# Fitting a nanobody to the surface of Prp

A binder at this site on Prp, the ribosomal processing cysteine protease of an Acholeplasmataceae bacterium, faces a mixed chemical problem. It must cover exposed hydrocarbon on helix, strand and loop while accommodating the amides and charges alongside. All structures here are models, and computation, not experiment, decides whether a mutation strengthens, weakens or maintains binding.

Target sequence: MITYKQSFNQKNLESITISGHALFAPYGEDIVCAAVSTAVIMTINAIEKLNEKENIKVDLKEGYVKITVSKLTEVVRGLLENLIYSLDDIKSQFPKYLKEE

Starting nanobody: QVKLQESGGGLVQPGESLTLSCAVSVRISSLWLLGWYRQAPGKQREMVASIISKSIGVYLDSVKGRFTVSRDNTKNTVKLQMNSLKPEDTAIYYCNAKYPSAYGIEAYWGQGTQVTVSS

A model of the two together, with the target as the first chain:
């Protein structure tokens, strides 16, 4: 089971946390884990590629990633909303494996 | 098959520096999560530093400010710069690569390199 959670300060996105046993696991063969991990890494790559890495903080542990917004720009907002949109779509296809908290 | 080979370990005194290097036998890409783990005797393996994308490093709290992870995709290498070394940093250091594939998450480990900081 992989879970994701948004946190807001008033109406502004503050963080996205993704967690679960299969997330970034050394021996995971789960297609949903691969899809979620790709979506997360691709989003972080895009933020860096667009020169916005200083506007986020990434915390990473085994089975856990948290993206915290330090400055909410249009780029950061759009890419993180696209991440949530993609996770929502994966959840709709694989509700046994991915859920929002 | 992906192979990871660490180098640069050794015996040093407290306060000294070491640079660990990891050679990856295949092309590394932007979707790869690369990093360094360590295992001291009697302890579980722990993540020391990971690098996401080109330059976003994530660090164990006890090494923040002293250690820097970097990657060079053109040379297929991952490096760990270890400054201000302490006896508590004594461990076997392992290079790790993880990436998503058609088979789920692929993960590979090096054989490890010993770092010993004398007390």
């Amino acid at each position: 089971m992989i879970t994701y959670k948004q946190s807001f300060n008033q109406k502004n996105l503050e963080s996205i946390t993704i967690s679960g046993h299969a997330l970034f696991a050394p021996y995971g063969e789960d297609i949903v884990c691969a899809a979620v991990s790709t979506a997360v890494i691709m989003t972080i790559n895009a933020i860096e590629k667009l020169n916005e890495k200083e506007n986020i903080k990434v915390d990473l542990k085994e089975g856990y990633v948290k993206i915290t917004v330090s400055k909410l720009t249009e780029v950061v907002r759009g890419l993180l909303e696209n991440l949530i949109y993609s996770l929502d779509d994966i959840k709709s296809q694989f509700p046994k494996y991915l859920k929002e908290e | 098959q992906v192979k990871l080979q660490e180098s640069g370990g050794g015996l040093v005194q407290p306060g000294e520096s070491l640079t660990l290097s990891c050679a990856v036998s295949v092309r590394i890409s932007s979707l790869w999560l690369l990093g360094w783990y360590r295992q001291a005797p009697g302890k579980q393996r722990e993540m020391v530093a990971s690098i996401i994308s080109k330059s976003i490093g994530v660090y164990l709290d006890s090494v923040k400010g002293r250690f820097t992870v970097s990657r060079d995709n053109t040379k297929n290498t991952v490096k760990l710069q270890m400054n201000s070394l302490k006896p508590e940093d004594t461990a076997i250091y392992y290079c790790n690569a993880k990436y998503p594939s058609a088979y789920g998450i692929e993960a590979y480990w090096g054989q490890g390199t010993q770092v010993t900081v004398s007390s």

Numbering is sequential along each chain, without an antibody scheme. Mutations are always in the nanobody, and each mutant is built on and compared with the incumbent, the best design so far.

## Ser55Val, Pro100Ala, Ile105Arg

Predicted binding is sharply reduced, and no reliable complex emerges. The incumbent's Ser55 hydrogen-bonds to target Glu48 and Lys53, while in CDR3 Pro100 covers target Ala34 and Thr38, and Ile105 meets target Ala25 and Cys33. Arginine may suit that last, nonpolar patch poorly.

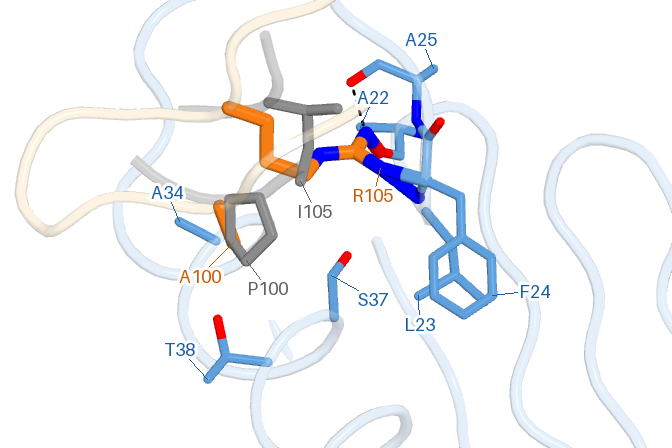
Ile105Arg and Pro100Ala near target Phe24, Ala25, Ala34 and Thr38, with old side chains gray, new ones orange and target residues blue. Here and below, any dashes link polar atoms that lie close in one sampled model; the text follows the consensus of the predictions, so the two can differ.

## Ile52Trp, Lys98Arg, Tyr103Lys

This mutant underperforms badly in silico, with no dependable placement. Ile52 in CDR2 normally rests against target Ile44 and Leu60, where an indole may be too bulky. The binder's Lys98, against target Phe24, and its more peripheral Tyr103 change too, so the cause stays open.

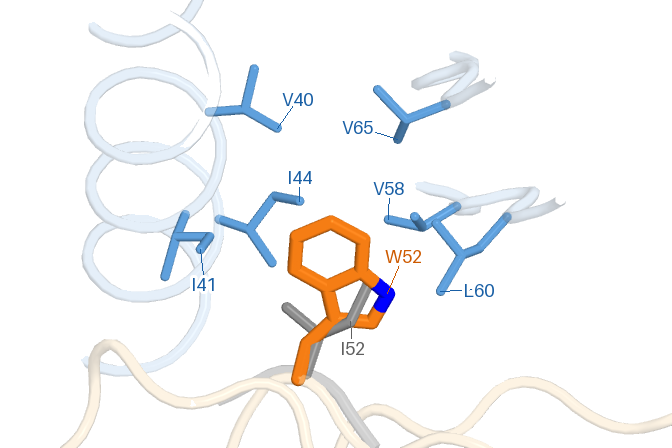
Ile52Trp with target Ile41, Ile44 and Leu60.

## Leu33Ala, Ser55Ala, Pro100Ile

The combination is predicted to impair binding severely, leaving the pose uncertain. Leu33 in CDR1 bridges target Phe24 and Leu60, which alanine probably cannot do. The binder also gives up the Ser55 hydroxyl and the rigid Pro100 ring.

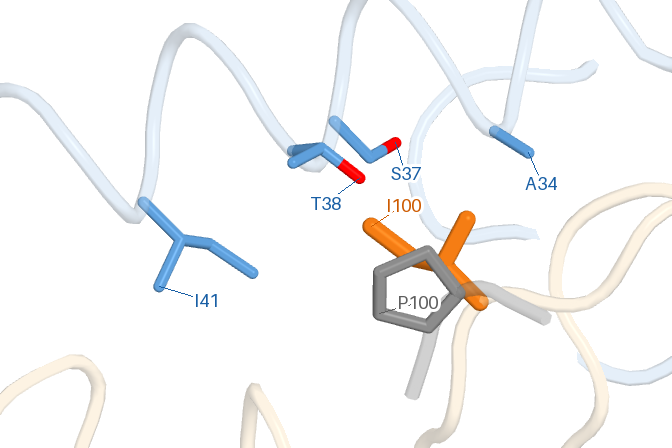
Pro100Ile, laid onto the earlier design's pose, with target Ala34, Thr38 and Ile41.

## Leu31Asn, Ala102Ser, Ala107Ser

Predicted binding is reduced. Leu31 lies against target Ile41, whereas asparagine only grazes it, as one might expect of an amide facing hydrocarbon. Both serines preserve the alanines' contacts, but hydrogen bonds vanish from binder Tyr37 to target Glu62 and from binder Ser53 to target Asn45.

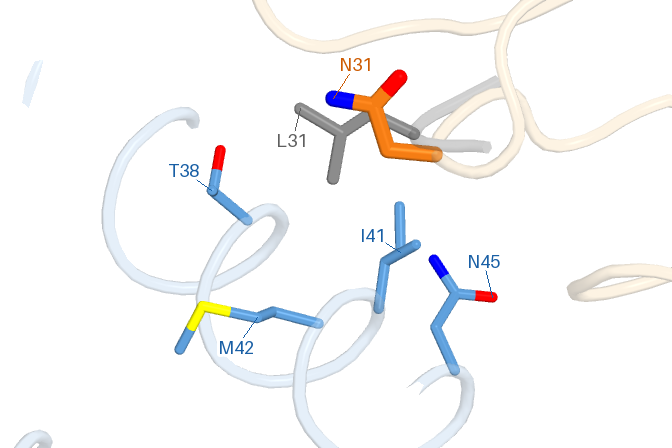
Leu31Asn with target Thr38, Ile41, Met42 and Asn45.

## Ser30Arg, Ser53Asn, Val58Leu

In silico, the mutant underperforms by a wide margin and finds no convincing pose. Ser30's backbone bonds to target Asn45, Ser53 to target Asn45 and Glu48, and binder Val58 touches the target's strand at Val58 and Leu60. All three replacements are larger, so crowding is plausible.

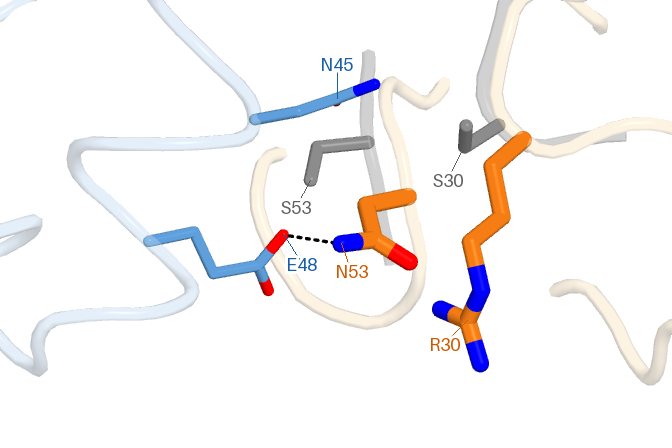
Ser53Asn and Ser30Arg with target Asn45 and Glu48.

## Ser53Gly, Lys54Leu, Lys98Glu

These mutations are predicted to impair binding. Gly53 reaches target Asn45 through its backbone but loses serine's bond to target Glu48. Leu54 keeps the backbone bond to that glutamate, and Glu98 largely withdraws from target Phe24. Replacing both lysines may also be unfavorable near an acidic surface.

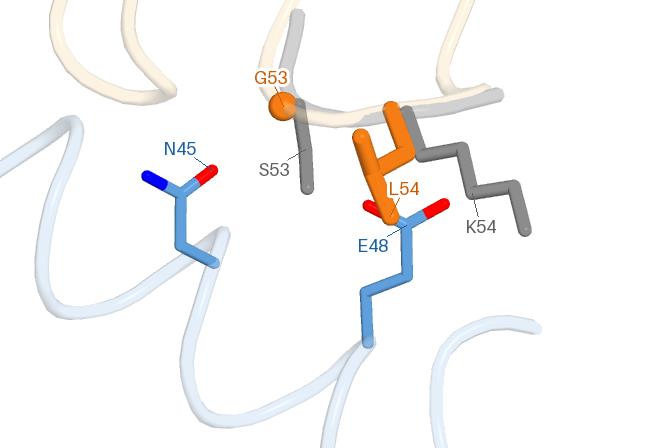
Ser53Gly and Lys54Leu with target Asn45 and Glu48.

## Leu31Asn, Lys54Leu, Lys98Ala

Predicted binding is greatly reduced, with no trustworthy complex to inspect. The binder sheds the hydrocarbon that Leu31 sets against target Ile41 and Lys98 against target Phe24. Lys54 bonds through its backbone, so its replacement is harder to interpret.

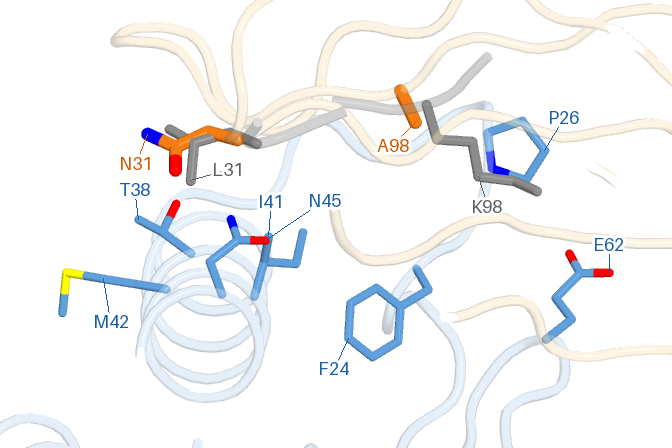
Leu31Asn and Lys98Ala with target Phe24, Ile41 and Met42.

## Ser55Gly, Ile56Tyr, Ser101Asp

The mutant underperforms heavily in silico and cannot be placed with confidence. Ile56 nestles among target Glu48, Lys53 and Val58, where tyrosine may not fit. Glycine could loosen CDR2, and aspartate puts a charge where Ser101 skims target Ala34.

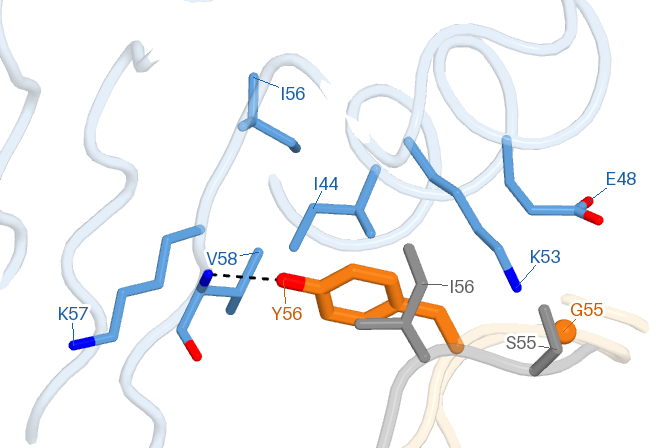
Ile56Tyr and Ser55Gly with target Glu48, Lys53 and Val58.

## Ser53Glu, Tyr103Phe, Gly104Arg

A large loss of binding is predicted, and the pose is unresolved. Glutamate replaces a hydroxyl bonded to target Glu48, probably bringing like charges together. Binder Tyr103 and Gly104 only brush the target loop around Glu29, so their contacts explain little.

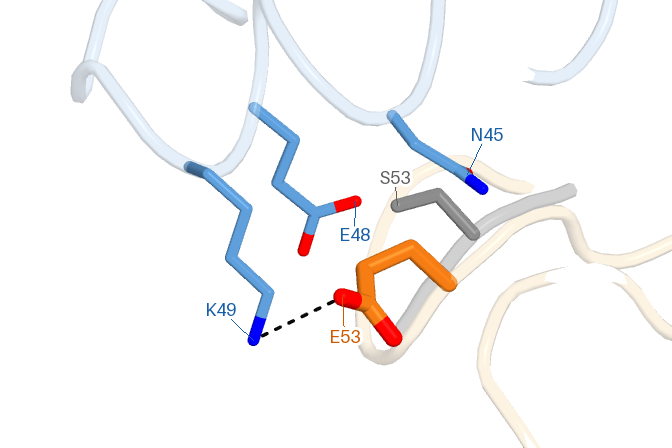
Ser53Glu with target Asn45, Glu48 and Lys49.

## Leu31Met, Ala102Ser, Gly104Lys

This set is predicted to improve binding, and all three mutations enter the incumbent. Where leucine met only target Ile41, the longer, flexible Met31 also reaches target Thr38 and Met42. Lys104 lies against target Glu29, a reasonable charge match, while Ser102 remains marginal.

Binder Pro100 gains target Ser37 and Ile41, and Tyr103 forms a main-chain bond with target Asp30, though Ile52 loses target Leu60. Broader coverage of the helix may help, but no mutation is tested alone.

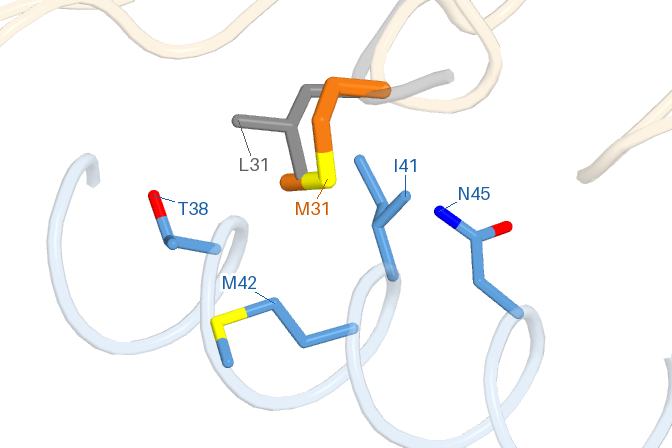
Leu31Met with target Thr38, Ile41 and Met42.

## Lys98Leu, Tyr103Gly, Ala107Ser

Against the new incumbent, this mutant underperforms in silico. Leu98 actually touches target Phe24 and Ala25 more closely than lysine, and Ser107 stays on target Pro26. However, Gly103 loses tyrosine's contact with target Glu29 and shifts its main-chain bond from target Asp30 to Ile31. A floppier CDR3 might offset the added packing.

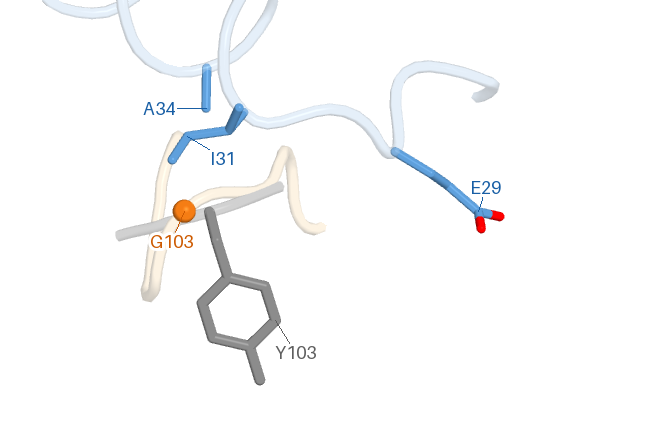
Tyr103Gly with target Glu29, Ile31 and Ala34.

## Ser30Trp, Ser55Ala, Val58Ala

Predicted binding is reduced. Trp30 trades serine's bonds with target Asn45 for contact with target Ile41 and Met42, apparently displacing binder Met31 from target Thr38 and Ile41. Ala55 loses the side-chain bonds to target Glu48 and Lys53, and Ala58 keeps target Leu60 but not target Val58.

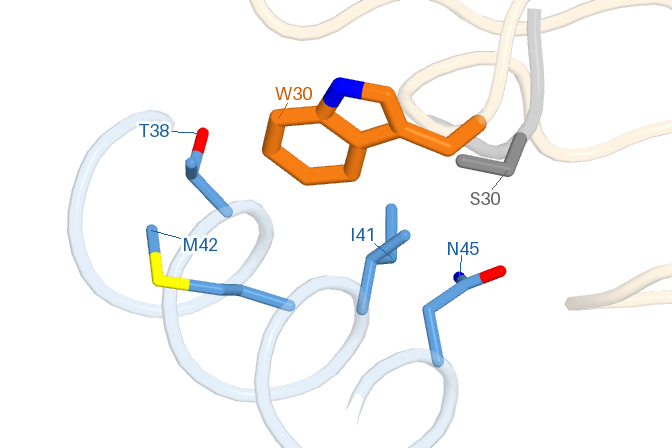
Ser30Trp with target Ile41, Met42 and Asn45.

## Leu33Tyr, Ser55Asp, Ser101Asp

The mutations are predicted to impair binding drastically, and no credible pose remains. Tyrosine may overfill Leu33's place between target Phe24 and Leu60. Asp55 brings a carboxylate to where serine bonded with target Glu48, and Asp101 adds further negative charge.

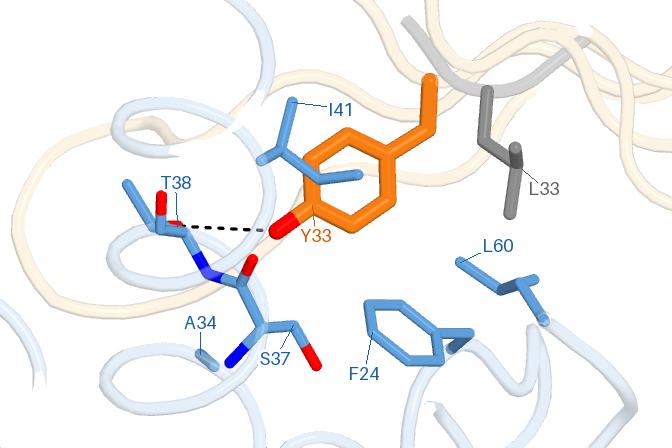
Leu33Tyr with target Phe24, Ile41 and Leu60.

## Pro100Arg, Tyr103Val, Ile105Leu

The mutant underperforms in silico despite new hydrogen bonds. Arg100 bonds to target Ser37 and the Gly28 backbone but abandons proline's contacts with target Thr38 and Ile41. Val103 loses the main-chain bond to target Asp30, and Leu105 loses target Cys33. The polar gains seem not to repay these losses.

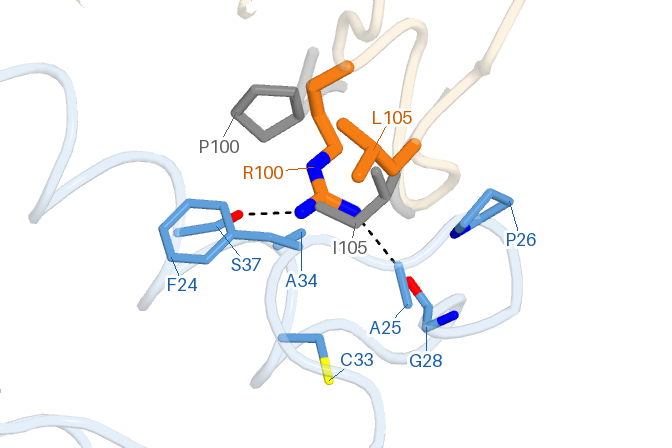
Ile105Leu and Pro100Arg with target Phe24, Gly28, Cys33 and Ser37.

## Ser50Pro, Ser55Asn, Ile105Leu

Predicted binding is improved, and these three mutations carry forward. Ser50 hardly reached target Leu60, but proline's nonpolar ring contacts both it and target Phe24, which framework Met47 now also touches. Asn55 retains only the backbone bond to target Glu48, so serine's side-chain bonds appear dispensable.

Leu105 keeps target Cys33, exchanges target Phe24, Ala25 and Pro26 for Ala22, Leu23 and Gly28, and forms a main-chain bond with that glycine. Binder Tyr103 loses its bond to target Asp30. The same leucine sat differently in the previous mutant, so its value probably depends on its companions.

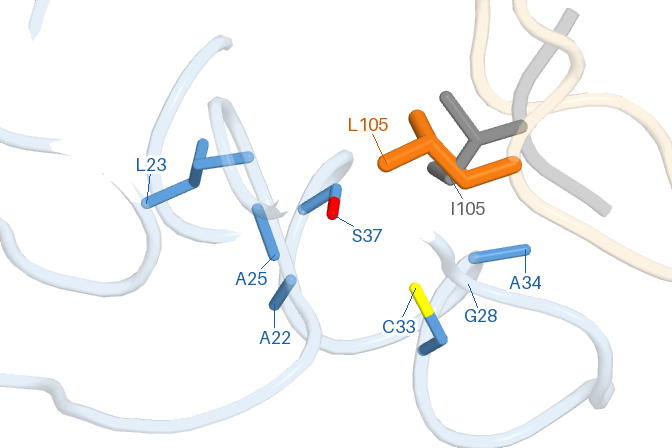
Ile105Leu with target Ala22, Leu23, Gly28 and Cys33.

## Ser30Thr, Pro50Phe, Tyr103Glu

This trio is predicted to impair binding. Thr30 adds a hydrogen bond to target Asn45, and Glu103 preserves the main-chain bond with target Ile31. Phe50, however, makes no lasting contact, and binder Met47 also leaves target Phe24. Proline's compact shape may matter more than hydrophobicity alone.

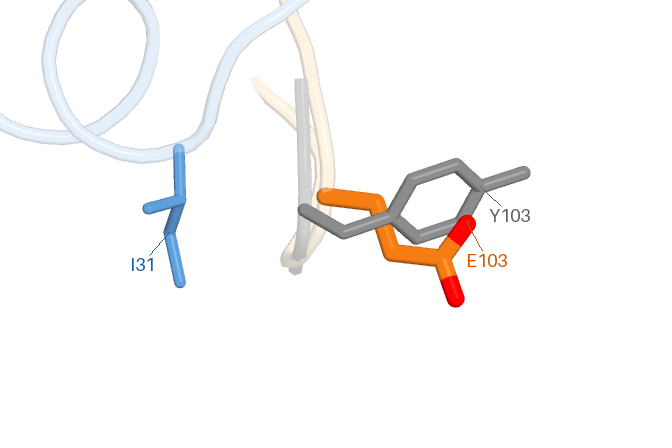
Tyr103Glu with target Ile31.

## Leu33Val, Asn55Val, Ile56Leu

Predicted binding is markedly reduced. The shorter Val33 keeps target Ile41 but loses target Leu23 and Phe24, and binder Met47 and Pro50 lose that phenylalanine too. Val55 touches target Glu48 without the backbone bond, and Leu56 lets go of target Lys53. Conservative-looking changes thus seem to weaken two regions at once.

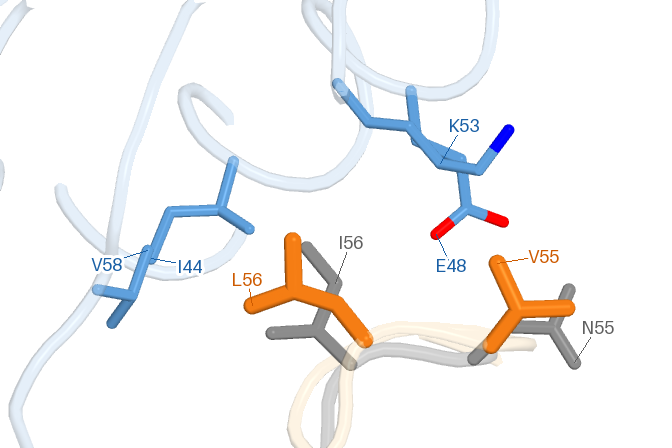
Ile56Leu and Asn55Val with target Glu48, Lys53 and Val58.

## Ile51Arg, Ser53Ala, Lys54His

The mutant underperforms severely in silico, without a dependable pose. Alanine removes the Ser53 hydroxyl serving target Asn45 and Glu48. Ile51 scarcely contacts target Phe24 and Lys54 bonds through its backbone, so any harm from replacing them may be indirect.

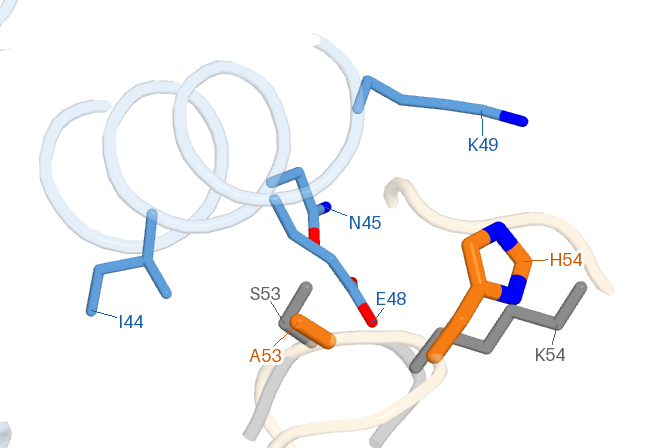
Ser53Ala and Lys54His with target Asn45 and Glu48.

## Ser30Leu, Ser53Gly, Leu105Phe

Predicted binding is reduced. Leu30 keeps the backbone bond to target Asn45, but Gly53 again loses target Glu48. Phe105 moves to target Phe24, Ser37 and Ile41, giving up leucine's bond with target Gly28. Binder Leu33 loses target Leu23 and Ile41, suggesting that the ring competes for its space.

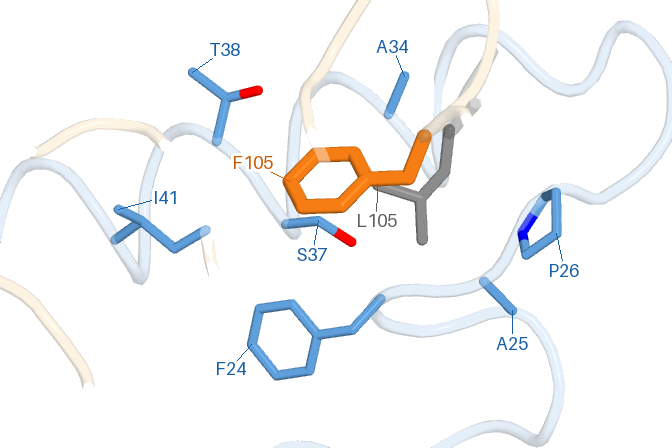
Leu105Phe with target Phe24, Ser37 and Ile41.

## What this target wants from a binder

The best design carries Leu31Met, Ser50Pro, Ser55Asn, Ala102Ser, Gly104Lys and Ile105Leu. It outperforms the starting nanobody in silico, with moderate confidence in its modelled interface.

Final nanobody: QVKLQESGGGLVQPGESLTLSCAVSVRISSMWLLGWYRQAPGKQREMVAPIISKNIGVYLDSVKGRFTVSRDNTKNTVKLQMNSLKPEDTAIYYCNAKYPSSYKLEAYWGQGTQVTVSS

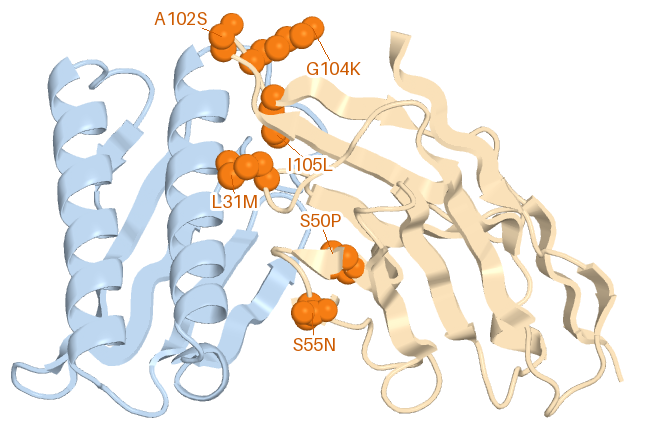
The final complex, with the target pale blue, the binder pale orange and side chains that differ from the start as orange spheres.

Because mutations come in groups, individual preferences are inferences. The predictions favor well-fitted, nonaromatic hydrophobic side chains. Binder Met31 and Pro100 cover the target helix around Ile41, while Leu33, Met47 and Pro50 gather around target Phe24, joined by Lys98. Binder Ile52, Ile56 and Val58 line the surface from target Ile44 to Leu60, and Leu105 fits by target Leu23 and Cys33.

At the polar edge, they favor small serines at binder positions 30 and 53 facing target Asn45, with Ser53 and the backbone at 54 and 55 bonding to target Glu48. Lys104 plausibly complements target Glu29. The changes to avoid, on these predictions, are aromatic bulk at binder positions 30, 33, 50, 52, 56 and 105, shortening Leu33, replacing Ser53 or Pro100, and placing acidic side chains beside target Glu48.